Mutational analysis of a nanobody designed against a TPM domain

The target was a TPM domain-containing protein from the bacterial candidate phyla, and the binder was a 114-residue nanobody.

Target sequence: MKVTPENILTEQEKIMLQAGINTAESRTTGRIRVHIEKKAGRDPFERARAVFETYSLNNSTDKNCVLLYISTADRKFVVFADDGINGKVPEGFWKHVSDSVTGKLKEGQFSIGLTAAVNLTGSMLADFFPAISINEAAQ

Starting nanobody: QVQLVESGGGLVQAGGSLRLSCAASGSIRPIRIRGWYRQAPGKQRELVAAIFSDGTTEYADSVKGRFTLSRDNAKNTVYLQMNSLKPEDTAVYYCNVNGRPRYWGQGTQVTVSS

Folding the sequences together gives this model.
């Protein structure tokens, strides 16, 4: 069976992914969006940027939204982070996230890899943009 | 203003061990050393080990089980214990702190001979 945006995750896997996103977002004022489509065209990064803007993710007050972008036919994974994040996160961190997802996709374990990426992104966002109710943040 | 000093590198035979240290000085609190990255010649800088404020730890797949991150809060120092070293671990190792994700000092060289 050819991998498509519609079949890359089962219904149960979509539910678990959304639960992971909700958990990650509960620890931060930032947001995480996952977008899966068939083809990115010539430049996956530029496609991810366009998708980011189409969903108005660039409209957050703190510029702290992240898009996890996947093109299934191209087998590409892109992390697109807003300006509030870009100056704070080491470039090697996003490369690690990207390599982990790509590796799991090659092993037929896409749901595991994508869920791990959401959790790592959430941990990073919690460090730089913690939820307001945290008392004595970071100590 | 924060000063980072990486140390503990050197030449070691494959199978050997090294312990890297990262000490931070300047502003005392809440400076948090977040982990270690490395860069081999001609390669991109990559994550080696990280710890987040929520207690989550992450290691690169290539070092998992061999490297251990630890912290001494009294000395404001983070360590990377590197066991079972391989030639492919040869790189300059850099530590990273909260709030300065793109700052890279001189690092400490690790060279693993076969």
């Amino acid at each position: 069976m050819k991998v498509t945006p519609e079949n890359i995750l089962t219904e149960q896997e979509k539910i678990m992914l959304q639960a992971g996103i909700n958990t990650a977002e509960s620890r931060t004022t930032g947001r995480i969006r996952v977008h899966i489509e068939k083809k990115a065209g010539r430049d996956p990064f530029e496609r991810a940027r366009a998708v980011f803007e189409t969903y108005s993710l660039n409209n957050s007050t703190d510029k702290n939204c992240v898009l996890l972008y996947i093109s299934t036919a191209d087998r590409k994974f892109v992390v697109f982070a807003d300006d509030g994040i870009n100056g704070k996160v080491p470039e090697g961190f996003w490369k690690h996230v990207s390599d982990s997802v790509t590796g799991k996709l090659k092993e037929g374990q896409f749901s595991i890899g994508l869920t791990a990426a959401v959790n790592l992104t959430g941990s990073m966002l919690a460090d730089f943009f913690p939820a307001i109710s945290i008392n004595e943040a970071a100590q | 203003q924060v000063q980072l000093v990486e140390s503990g590198g050197g030449l070691v035979q494959a199978g050997g061990s090294l312990r890297l240290s990262c000490a931070a000085s300047g502003s005392i609190r809440p400076i948090r050393i977040r982990g270690w990255y490395r860069q081999a010649p001609g390669k991109q800088r990559e994550l080696v080990a990280a710890i987040f404020s929520d207690g989550t730890t992450e290691y690169a797949d290539s070092v998992k089980g061999r490297f251990t991150l630890s912290r001494d809060n009294a000395k404001n120092t983070v360590y990377l214990q590197m066991n079972s070293l391989k030639p492919e671990d040869t790189a300059v190792y850099y530590c990273n702190v909260n709030g300065r994700p793109r700052y890279w000092g001189q690092g400490t060289q690790v060279t693993v001979s076969s």

Both chains were numbered sequentially, without an antibody scheme. The target site centred on two helical stretches and the loop from Val89 to Gly92. It combined nonpolar side chains (Pro90, Phe93, Leu120, Met124, Phe128) with polar ones (Lys88, His96, Ser123, Asp127). All structures and outcomes came from computational prediction, and none was measured experimentally. Each variant was built on, and compared with, the best design so far, termed the baseline. Mutated residues belong to the nanobody, and the residues they contacted belong to the target.

(1) The first variant changed Pro30 to Val, Arg34 to Thr, Asp54 to Asn and Tyr59 to Phe. In CDR1, Pro30 had grazed Gln139, and Arg34 had formed a salt bridge with Asp127. In CDR2, Asp54 had paired with Arg27 and hydrogen-bonded to Ser123, while Tyr59 had brushed His96. The variant ranked far lower. It could not be placed confidently on the target, and no single mutation could be blamed.

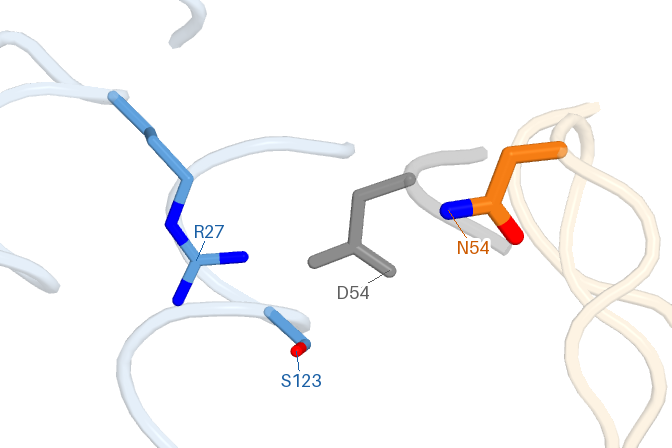
Asp54 to Asn beside target Arg27 and Ser123, with the old side chain gray, the new one orange and target residues blue. Throughout, dashed lines are the polar contacts of just the one model drawn; the discussion ignores those that don't recur across predictions.

(2) Asp54 to Ser was combined with Thr56 to Glu, Glu58 to Gly and Pro101 to Arg. Thr56 had lightly touched Ser123, Glu58 had hydrogen-bonded to His96 and lain against Leu120, and Pro101 in CDR3 had rested on Lys88, Val89 and Pro90. This variant was predicted to bind much worse. No reliable complex emerged, possibly because glycine could supply neither contact of Glu58.

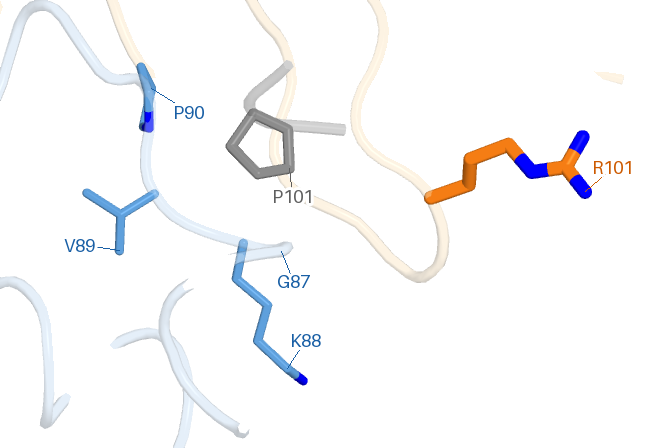
Pro101 to Arg beside target residues Gly87 to Pro90.

(3) Two CDR3 mutations followed, Asn96 to Ser and Arg102 to Asn. Asn96 had grazed Pro90, and Arg102 had hydrogen-bonded to the Asn86 backbone. The ranking was essentially unchanged, so the baseline was retained. Neither new residue made a lasting contact, suggesting that the original interactions contributed little here.

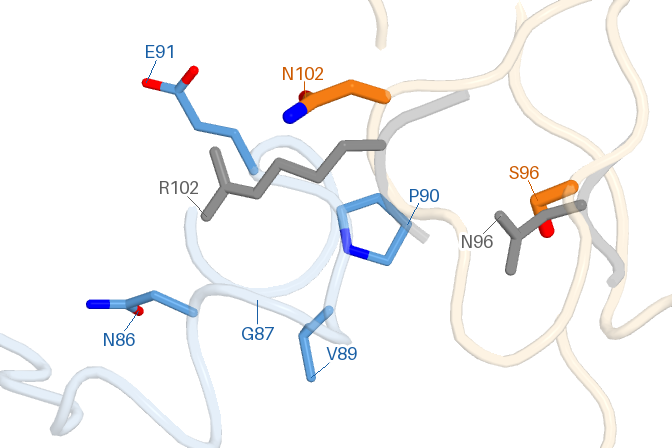
Arg102 to Asn and Asn96 to Ser near target Asn86, Val89 and Pro90.

(4) Glu58 to Val removed the hydrogen-bonding partner of His96, and Asn98 to Ile replaced a CDR3 residue that had just reached Phe128. The variant was inferior by the score. Its placement was uncertain, but both mutations had exchanged polar groups for branched hydrocarbons, which may not have suited these positions.

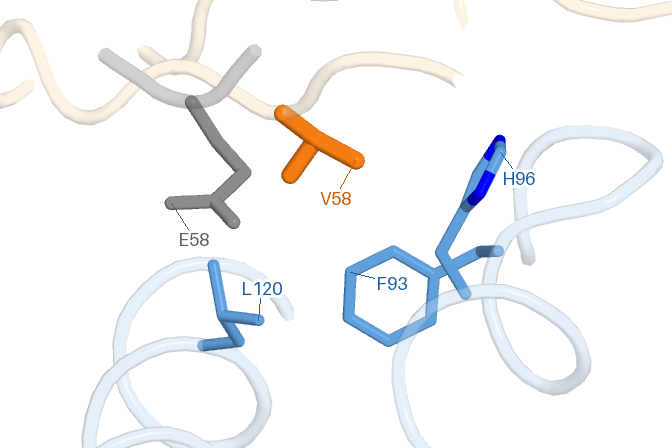
Glu58 to Val beside target Phe93, His96 and Leu120.

(5) Asp54 to Glu lengthened the acid that had paired with Arg27, while Tyr59 to Thr removed the ring that had brushed His96. By the model, this variant was much less likely to bind. No dependable pose was found to explain why, although preserving the charge at position 54 was evidently not enough.

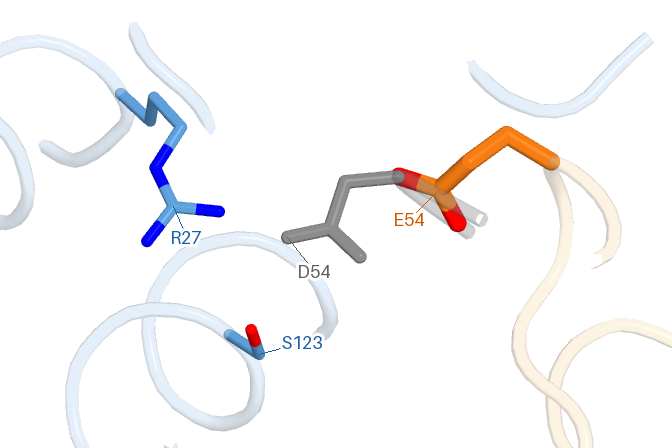
Asp54 to Glu beside target Arg27 and Ser123.

(6) Asp54 to Ser and Pro101 to Arg were next tested as a pair, replacing the residues that had met Arg27 and Ser123 and the stretch from Lys88 to Pro90. The variant ranked higher and became the baseline. Neither new side chain touched the target consistently, so the contacts did not account for the gain. The Arg27 salt bridge was dispensable, however, and the decline in variant 2 now pointed to Thr56 to Glu, Glu58 to Gly, or both.

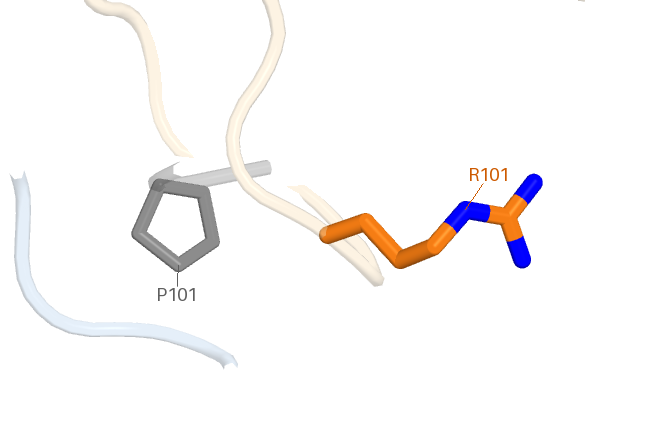
Pro101 to Arg, with no target residue near enough to be drawn.

(7) Arg29 to Ser, Arg32 to Trp and Ile33 to Met altered CDR1 residues that had lacked stable contacts. Arg102 to Trp replaced a side chain then lying along Lys88, Val89 and Pro90. The variant was expected to be a weaker binder. It adopted a different pose, with Trp32 against Phe93 and hydrogen-bonded to His96, Met33 on Pro90, and Trp102 among Val89, Phe93, Met124 and Phe128. The large rings may have drawn the nanobody into a less favorable orientation on the nonpolar surface.

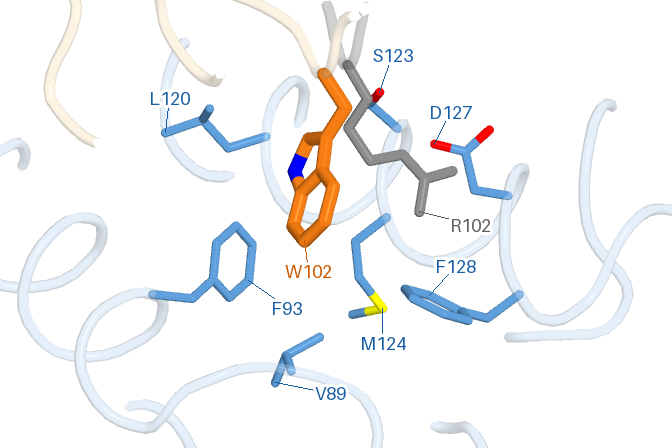
Arg102 to Trp among target residues including Val89, Phe93, Met124 and Phe128.

(8) Arg32, which had no persistent partner, was changed to Pro, and Asn96, which had rested on Pro90, to Trp. This variant was markedly inferior by the score. Without a trustworthy pose the cause remained open: proline may have distorted CDR1, or tryptophan may have crowded a position that had tolerated serine.

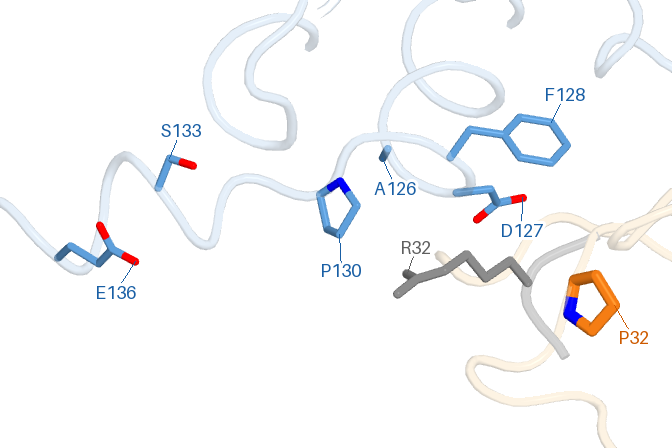
Arg32 to Pro near target Asp127, Phe128 and Pro130.

(9) Phe52 to Gly and Ser53 to Gly shortened two CDR2 side chains. Phe52 had nestled among Phe93, Leu120, Ser123, Met124 and Asp127, and Ser53 had hydrogen-bonded to Asp127 through both backbone and side chain. Predicted binding was far worse. The complex was no longer modelled with confidence, probably because a central ring and a hydroxyl had been lost together and the loop had become more flexible.

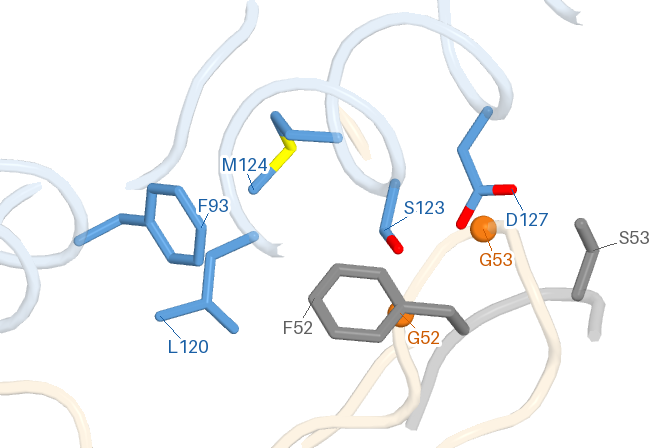
Phe52 to Gly and Ser53 to Gly facing target Phe93, Leu120, Met124 and Asp127.

(10) Pro30 to Ser, Arg32 to Lys, Ile33 to Val and Arg100 to Asp changed four residues that had no regular contact with the target. The variant was expected to be a stronger binder, and all four mutations were carried forward. Only Asp100 reached the target, grazing Lys88. An acid may have suited that lysine better than arginine did, but its contribution could not be separated from the CDR1 changes.

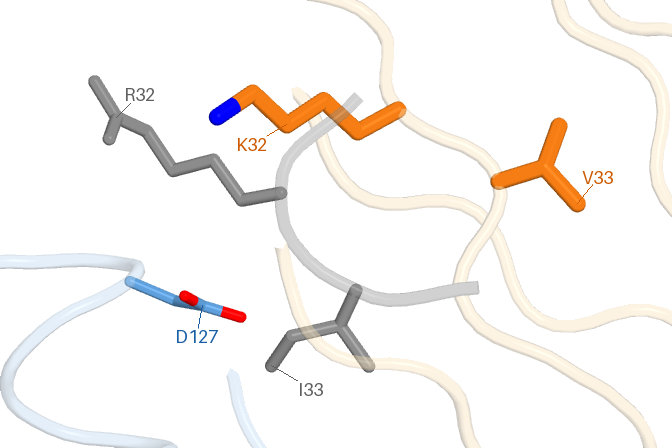
Arg32 to Lys and Ile33 to Val near target Asp127.

(11) Phe52 to Tyr added a hydroxyl to the ring seated among Phe93, Leu120 and Met124, and Glu58 to Leu replaced the acid bonded to His96. The variant ranked far below the baseline. No convincing pose resulted. The hydroxyl may have fitted poorly in the nonpolar patch, while leucine could not hydrogen-bond to the histidine.

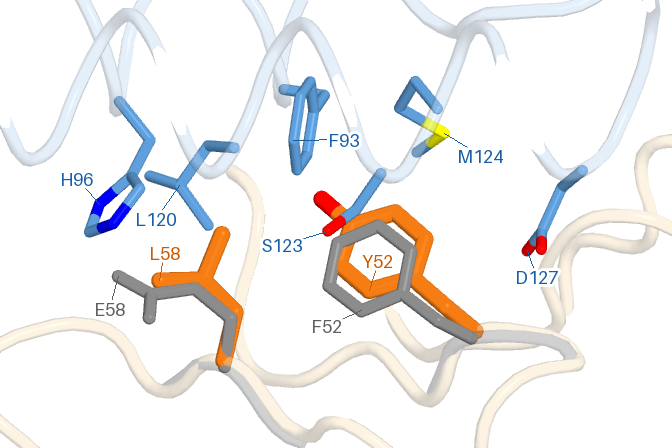
Phe52 to Tyr and Glu58 to Leu facing target Phe93, His96, Leu120 and Met124.

(12) Ser53 to Arg was combined with Asn98 to Ile, Gly99 to Ser and Arg101 to Met. Ser53 had bonded to Asp127, and Asn98 had met Phe128 and hydrogen-bonded to the Lys88 backbone; the other two had no firm contacts. The model judged binding much less likely and gave no secure placement. Arginine may have been too long to replace the serine, despite its complementary charge, and isoleucine lacked the amide of Asn98.

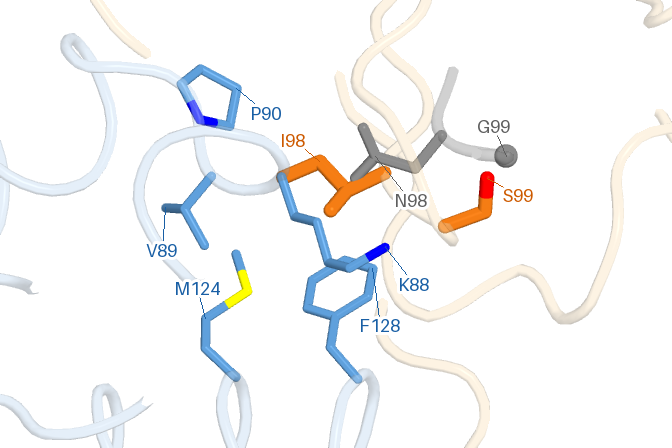
Asn98 to Ile and Gly99 to Ser near target Lys88, Val89 and Phe128.

(13) Glu58 to Ala truncated the partner of His96 and Leu120. Arg102 to Phe replaced a residue that had lain on Pro90 and hydrogen-bonded to the backbones of Asn86 and Val89. The variant was predicted to bind far worse, and its pose was unresolved. Since Arg102 had been replaceable in variant 3, the likelier causes were the loss of Glu58 or the introduction of an aromatic ring.

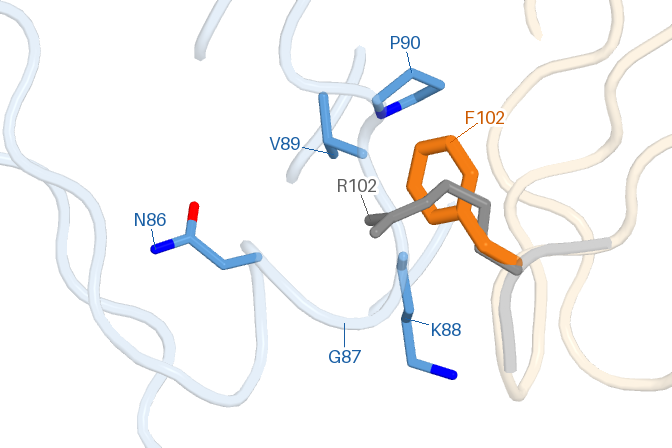
Arg102 to Phe beside target residues Asn86 to Pro90.

(14) Arg34 to Thr removed the salt bridge with Asp127, and Tyr59 to Ser reduced a side chain that had skimmed His96. The variant was superior by the score and replaced the baseline. Thr34 made no stable contact, Ser59 still skimmed His96, and Arg102 lost its bond to Asn86. However, Lys32 now lay against Asp127 and Phe128, and Val33 against Met124. Removing the long arginine may have let CDR1 settle closer, although neither mutation was tested alone.

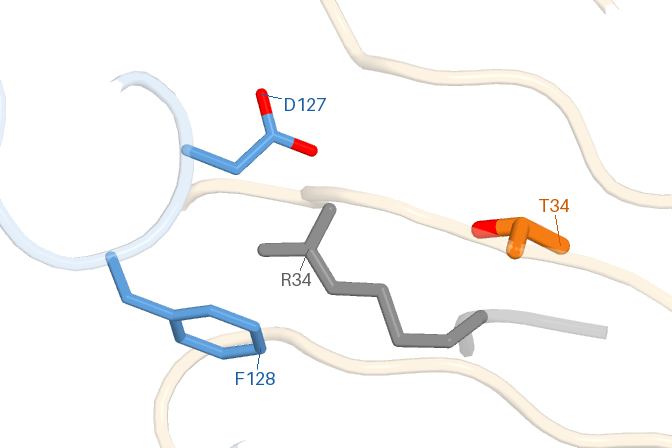
Arg34 to Thr near target Asp127 and Phe128.

(15) Lys32 to Asn and Ser53 to Arg altered two partners of Asp127, while Asn96 to Arg and Asn98 to Asp changed residues resting on Pro90 and Phe128, respectively. This variant was expected to be a much weaker binder. It yielded no credible complex, plausibly because the arginines crowded close contacts or the new acid was unfavorable beside Phe128.

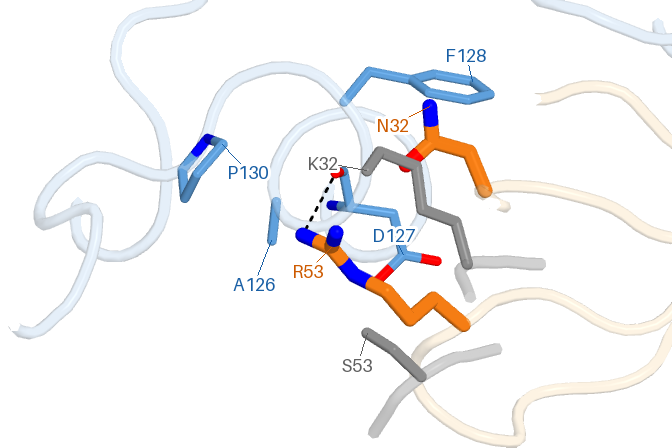
Ser53 to Arg and Lys32 to Asn near target Asp127 and Phe128.

The best design was variant 14, which accumulated the mutations of variants 6, 10 and 14. It ranked far higher than the starting nanobody, and its interface was predicted with confidence.

Final nanobody: QVQLVESGGGLVQAGGSLRLSCAASGSIRSIKVTGWYRQAPGKQRELVAAIFSSGTTESADSVKGRFTLSRDNAKNTVYLQMNSLKPEDTAVYYCNVNGDRRYWGQGTQVTVSS

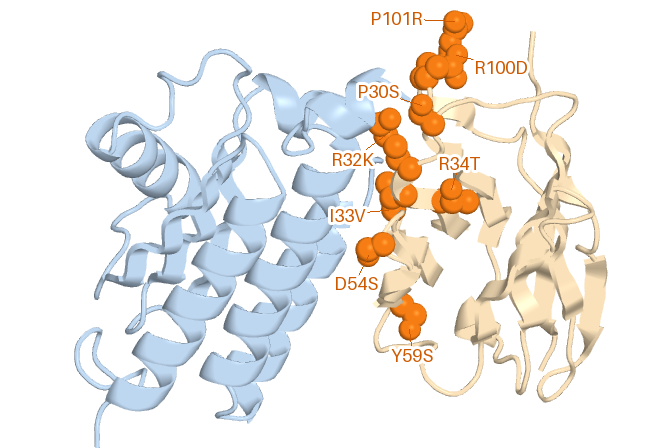
The final complex, with the target pale blue, the nanobody pale orange and the mutated side chains as orange spheres.

Overall, the predictions favored a binder with phenylalanine at position 52, against target Phe93, Leu120 and Met124, a small hydrogen-bonding serine at 53 for Asp127, and glutamate at 58 for His96. They also favored a compact, neutral asparagine at 98 beside Phe128. Every variant altering one of these positions ranked lower, though always with other mutations present. Around this core, the nanobody's Lys32 and Val33 covered target Asp127, Phe128 and Met124, framework Tyr37 and Trp104 covered Pro90, Leu47 met His96, and Arg102 bonded to the backbone from Gly87 to Val89. Small polar residues served at binder positions 34, 54 and 59, and the starting salt bridges were unnecessary. The predictions argued against arginine at 53, bulky residues at 96, aromatic rings at 102, and nonpolar replacements at 58 or 98.